Mutating a nanobody against a group II truncated hemoglobin

The starting design is a nanobody that sits against a mostly helical surface of a group II truncated hemoglobin from Hyphomicrobiales, using both its framework and its binding loops (CDRs). All structures and binding effects here are computed, not measured, and may be mistaken.

Target sequence: METARPKRRPSQVRARSRVDASLYDRMGGAVALRRLVRRFHELMETLPEAEAARAVLHVAPADLGPKLYEFLSGWLGGPELYTKRHGAPKLKRRHFLVPIGPAQRDGWLLCFRRAAEETIADPSVVAEMLPQIESLAHYLADHD

Starting nanobody: EVQLVESGGGLVQAGGSLRLSCVASGITDSSGFTAWYRQPPGNERDWVATINDGNTYYADSVKGRFTVSRDNAKNTLYLQMNSLEPEDTATYYCWDPIRRIWGQGTLVTVSS

Numbering is sequential along each chain, not by an antibody scheme. In the binder's framework, Tyr37 hydrogen-bonds to target Glu128 and Gln132, and Trp47 rests on target Ala127 and Glu128. From CDR2, Thr50 and Tyr57 cover target Pro131, while Asn52, Asp53 and Tyr57 make hydrogen bonds along the same helix. In CDR3, Ile98 lies against target Leu136 and Tyr139, and Arg100 bonds to the backbone of target Gly74 and forms a salt bridge with Glu80. Each mutant is compared with the parent sequence, meaning the best design up to that point.

The first mutation is P97I in CDR3, where the proline only grazes target Trp75, Gln132 and Ser135. The mutant outperforms the start in silico and becomes the parent sequence. Ile97 settles against all three residues, probably because its branched hydrocarbon fills space that the proline ring cannot reach. The nanobody also shifts, bringing its CDR1 residue Phe33 onto target Ser135, His138 and Tyr139, while its Ile98 leaves target Leu136.

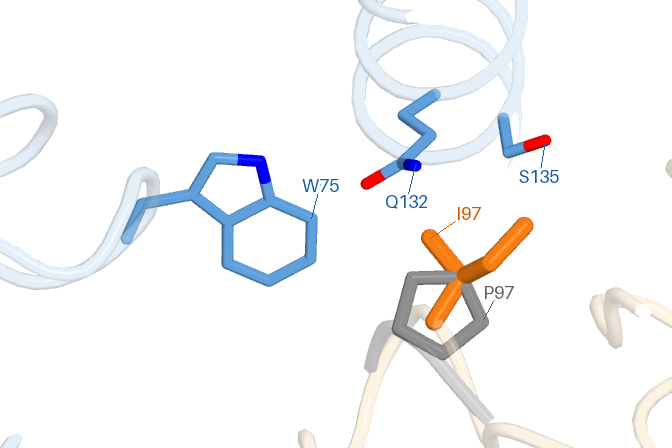
P97I beside target Trp75, Gln132 and Ser135, with the old side chain in gray, the new one in orange and target residues in blue. In every panel, a dashed line is a polar contact in that particular model; a bond that most other predictions lack is treated as absent in the text.

I97V removes one carbon from the isoleucine touching target Trp75, Gln132 and Ser135. The modelled interface deteriorates sharply. In an altered pose, the valine bonds through its backbone to Trp75 and touches target Ser135, Leu136 and Tyr139, while binder Phe33 loses its packing. The shorter side chain seems to seat the loop differently, at a cost to CDR1.

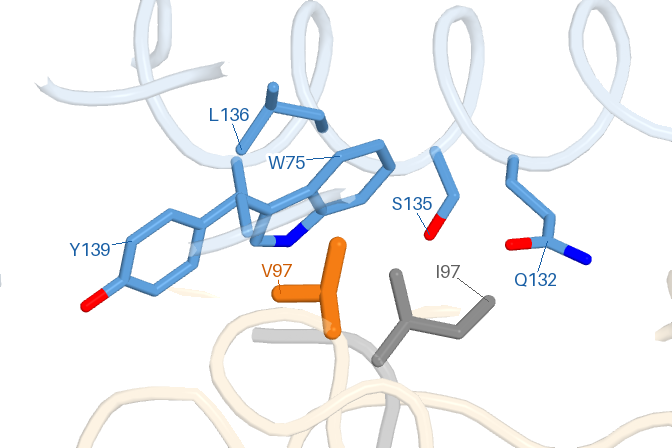
I97V with target Trp75, Gln132, Ser135, Leu136 and Tyr139.

F33I replaces the binder ring that lies on target Ser135, His138 and Tyr139. This mutant underperforms by a wide margin in silico. The nanobody moves, and Ile33 finds no lasting contact. Hydrophobicity alone is apparently not enough here, and the reach and flat face of a ring probably matter.

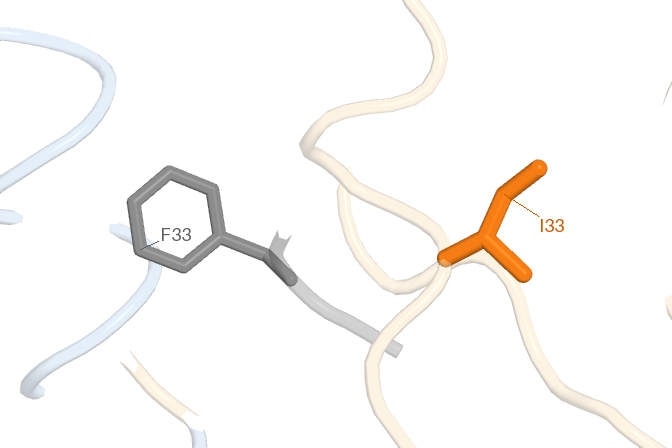
F33I, with the old binder laid onto the new pose and no target residue near enough to draw.

With I97Q, a polar amide takes the place of the isoleucine against target Trp75, Gln132 and Ser135. The result is a large deterioration of the modelled interface. The glutamine touches Gln132 and hydrogen-bonds to Ser135 but misses Trp75, and binder Phe33 loses its contacts as the pose changes. The new bond seems a poor trade for nonpolar packing.

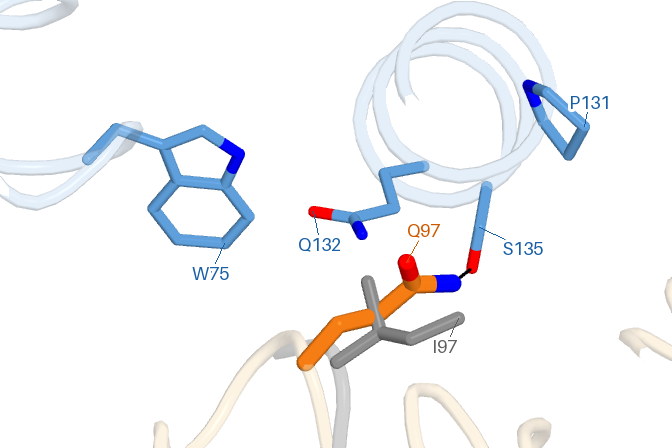
I97Q with target Trp75, Pro131, Gln132 and Ser135.

R100S shortens the CDR3 arginine, which in the parent sequence leans on target Trp75 and hydrogen-bonds to its backbone. In silico, the mutant underperforms severely. The nanobody cannot be placed reliably, so there are no new contacts to interpret. Serine is plausibly too short to reach that backbone.

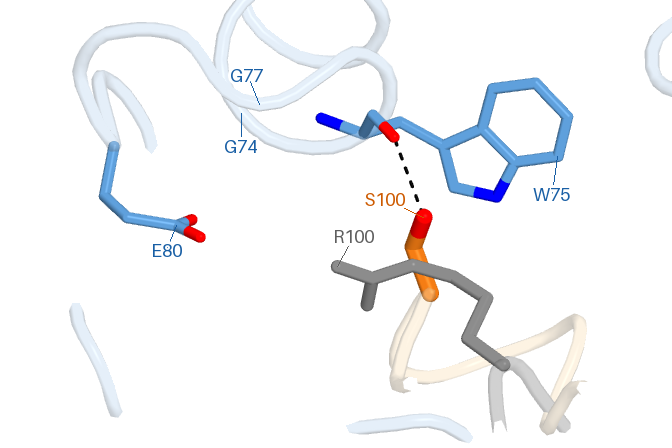
R100S with target Gly74, Trp75, Gly77 and Glu80.

I98F introduces a ring where the binder's isoleucine touches target Tyr139. The modelled interface deteriorates greatly. Phe98 reaches target Leu91 and Leu136 as well as Tyr139, but the nanobody shifts and its Phe33 comes off the helix. Extra contact at one position probably costs more elsewhere than it gains.

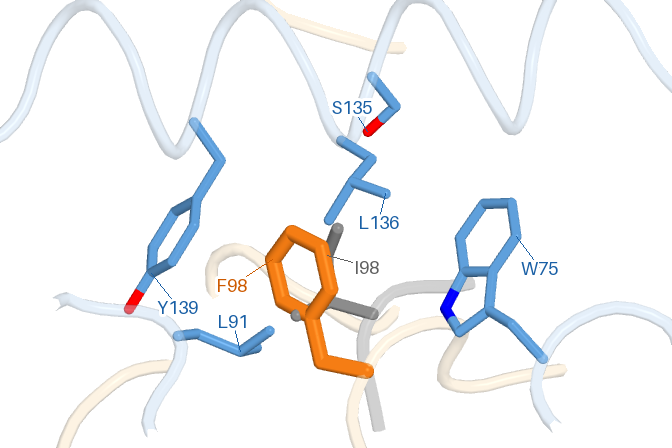
I98F with target Trp75, Leu91, Ser135, Leu136 and Tyr139.

I97H exchanges the isoleucine beside target Trp75, Gln132 and Ser135 for histidine. It heavily underperforms the parent sequence in silico, and no trustworthy pose emerges. A flat, polar ring may be a poor match for a space that accepts a branched hydrocarbon.

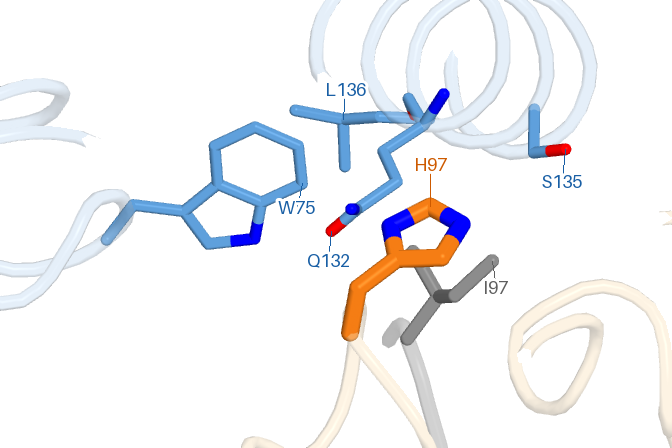
I97H with target Trp75, Gln132, Ser135 and Leu136.

I97W puts tryptophan in place of the same isoleucine, next to target Trp75, Gln132 and Ser135. Here the modelled interface deteriorates steeply, and the binder's placement becomes uncertain. Tryptophan offers ample nonpolar surface but is likely too bulky for the site.

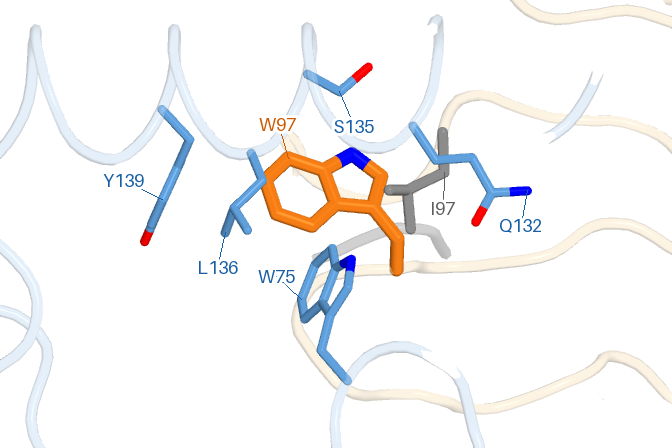
I97W laid onto the earlier design's pose, with target Trp75, Gln132, Ser135, Leu136 and Tyr139.

In CDR2, N52Y changes an asparagine that now touches and hydrogen-bonds to target Ser135. The mutant underperforms markedly in silico. The tyrosine spreads over target Glu134, Ser135 and His138, bonding to His138 and the Glu134 backbone. As the pose moves, binder Ile98 gains target Leu136, but binder Phe33 loses target His138 and Tyr139, and binder Ile97 loses target Ser135. The new ring may compete with Phe33 for the same stretch of helix.

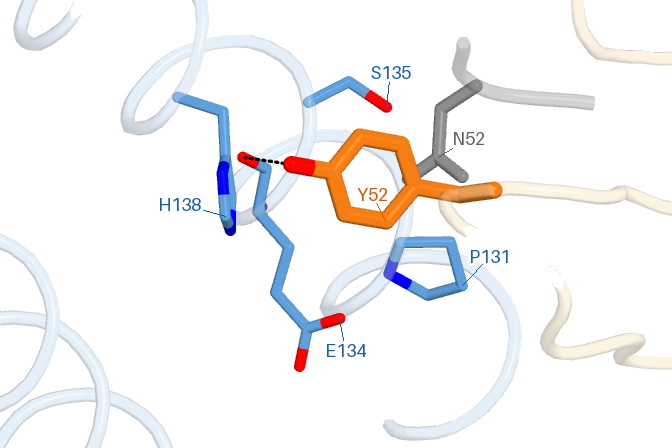
N52Y with target Pro131, Glu134, Ser135 and His138.

R100N substitutes a neutral amide for the arginine that holds target Trp75 and its backbone. The modelled interface deteriorates drastically, leaving no dependable pose. Asparagine, like serine, can donate a hydrogen bond, which suggests that arginine's length, its charge or both are what count.

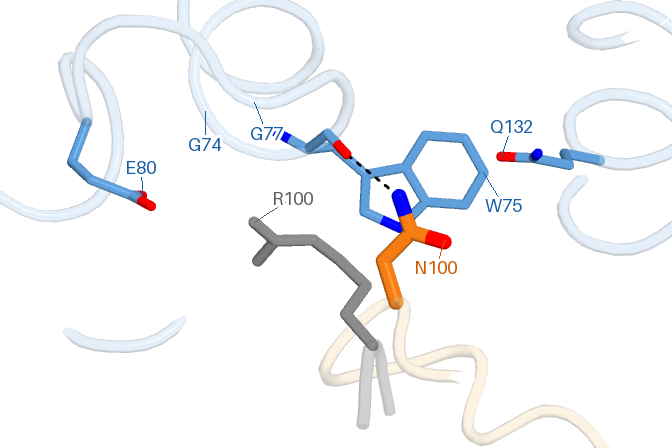
R100N with target Gly74, Trp75, Gly77, Glu80 and Gln132.

I98W enlarges the binder side chain resting on target Tyr139. In silico this mutant underperforms by a long way, and how it would sit is unresolved. As with phenylalanine, a large ring may keep the neighboring loops from seating.

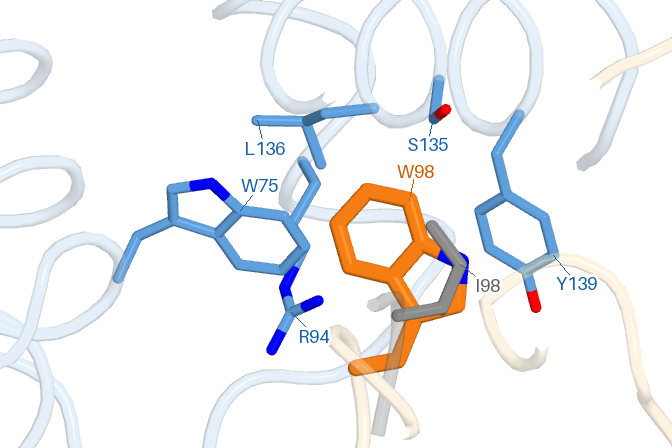
I98W laid onto the earlier design's pose, with target Trp75, Arg94, Ser135, Leu136 and Tyr139.

N52H swaps the asparagine bonded to target Ser135 for histidine. The modelled interface deteriorates severely, with no reliable placement of the nanobody. Taken with N52Y, this suggests that the position has little room for a ring, even one able to form hydrogen bonds.

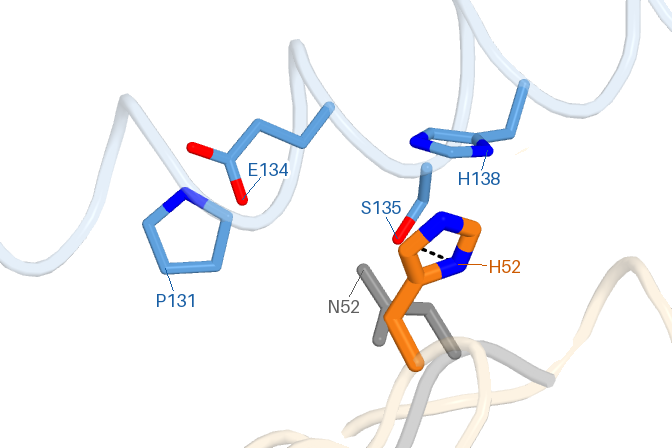
N52H with target Pro131, Glu134, Ser135 and His138.

I97R brings a positive charge to the isoleucine's spot among target Trp75, Gln132 and Ser135. The mutant greatly underperforms in silico, and its pose is too uncertain to read. A long, charged side chain is probably hard to bury in this partly nonpolar site.

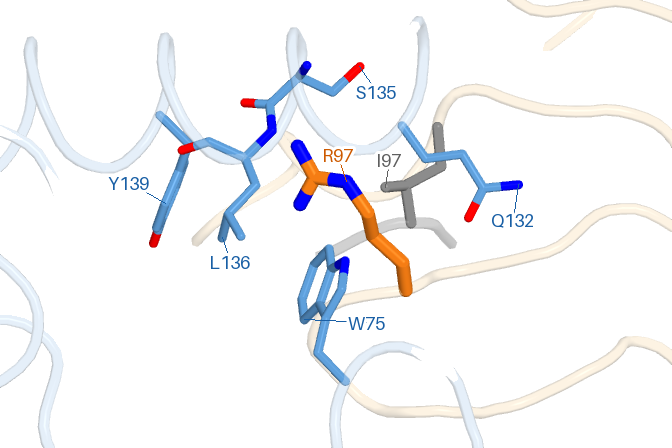
I97R laid onto the earlier design's pose, with target Trp75, Gln132, Ser135, Leu136 and Tyr139.

F33Y adds a hydroxyl to the binder ring on target Ser135, His138 and Tyr139. The modelled interface improves, and F33Y joins P97I in the parent sequence. The pose adjusts, with Tyr33 keeping the same packing partners. Those contacts alone do not explain the gain, though a polar tip may suit the surface near target Asp142.

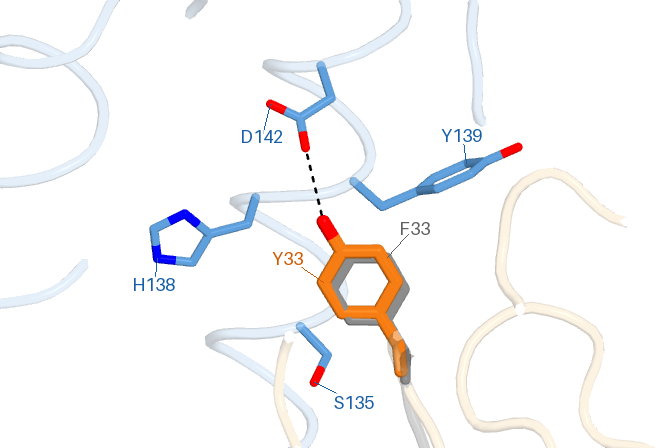
F33Y with target Ser135, His138, Tyr139 and Asp142.

D53P alters a CDR2 aspartate that bonds to target His138 in the starting design but has no stable partner in the parent sequence. The mutant outperforms in silico, so the mutation is carried forward. Pro53 makes no persistent contact either, and binder Asn52 loses its packing against target Ser135, so the contacts do not account for the result. Proline may stiffen the loop, or removing a negative charge may help near an acidic helix.

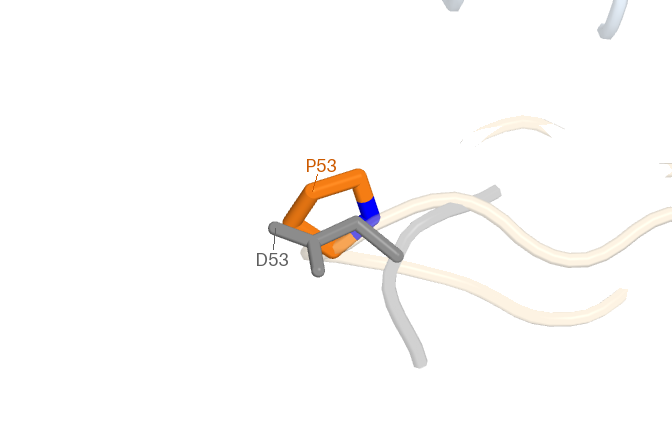
D53P, with no target residue near enough to draw.

I98Y replaces the binder isoleucine that now lies against both Leu136 and Tyr139 of the target. The modelled interface deteriorates sharply, and the parent sequence stays as it is. Tyr98 keeps Tyr139 and hydrogen-bonds to target His143, but leaves Leu136. In the shifted pose, binder Asp29 loses target His143, and binder Tyr33 loses both its contact with target Tyr139 and a hydrogen bond to target Asp142. Again, a ring at this position appears to displace CDR1.

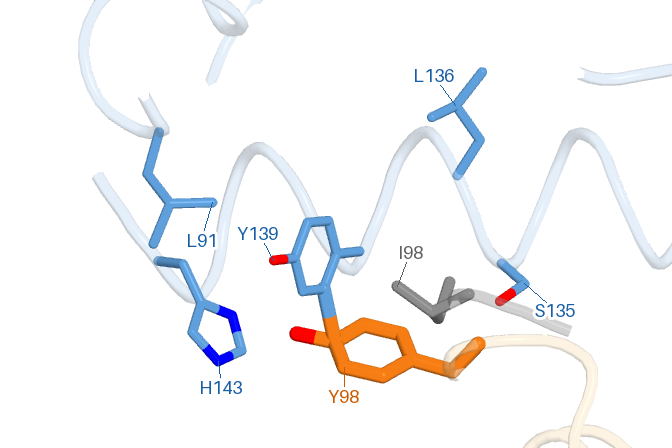
I98Y with target Leu91, Ser135, Leu136, Tyr139 and His143.

The best design overall carries P97I, F33Y and D53P. It far outperforms the start in silico, and its interface is predicted with confidence.

Final nanobody: EVQLVESGGGLVQAGGSLRLSCVASGITDSSGYTAWYRQPPGNERDWVATINPGNTYYADSVKGRFTVSRDNAKNTLYLQMNSLEPEDTATYYCWDIIRRIWGQGTLVTVSS

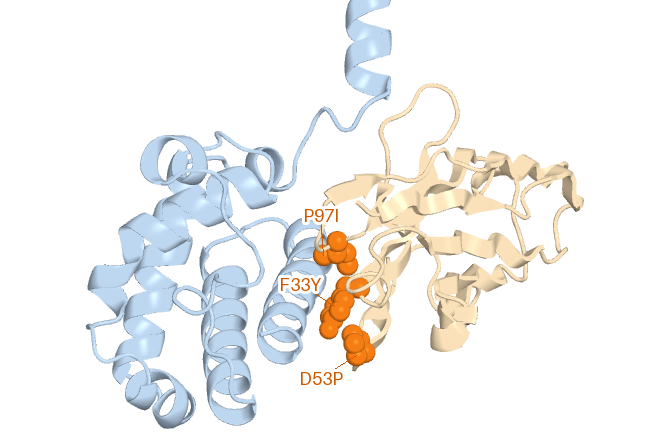
The whole final complex, with the target in pale blue, the binder in pale orange and the side chains that differ from the start as orange spheres.

The predictions favor a binder that follows the target helix from Ala127 to Asp142 while also holding target Trp75. In CDR3, they favor isoleucine at 97 against target Trp75, Gln132 and Ser135, a compact aliphatic side chain at 98 against target Leu136 and Tyr139, and a long arginine at 100 to reach the Trp75 backbone. In CDR1, position 33 calls for an aromatic ring, preferably tyrosine, which in the final model also bonds to target Asp142. In CDR2, a small amide at 52 bonds to target Glu134 and Ser135, and proline is preferred to aspartate at 53. Binder Asp29, Ser30, Tyr37, Trp47, Thr50, Asn55 and Tyr57 complete the modelled interface, although no mutant tests them.

The predictions disfavor rings at binder positions 52 and 98, short polar residues at 100, loss of the ring at 33, and smaller, polar, charged or bulky replacements for Ile97. Above all, they weigh against gaining a local contact at the price of pulling the binder's ring at 33 away from target His138 and Tyr139.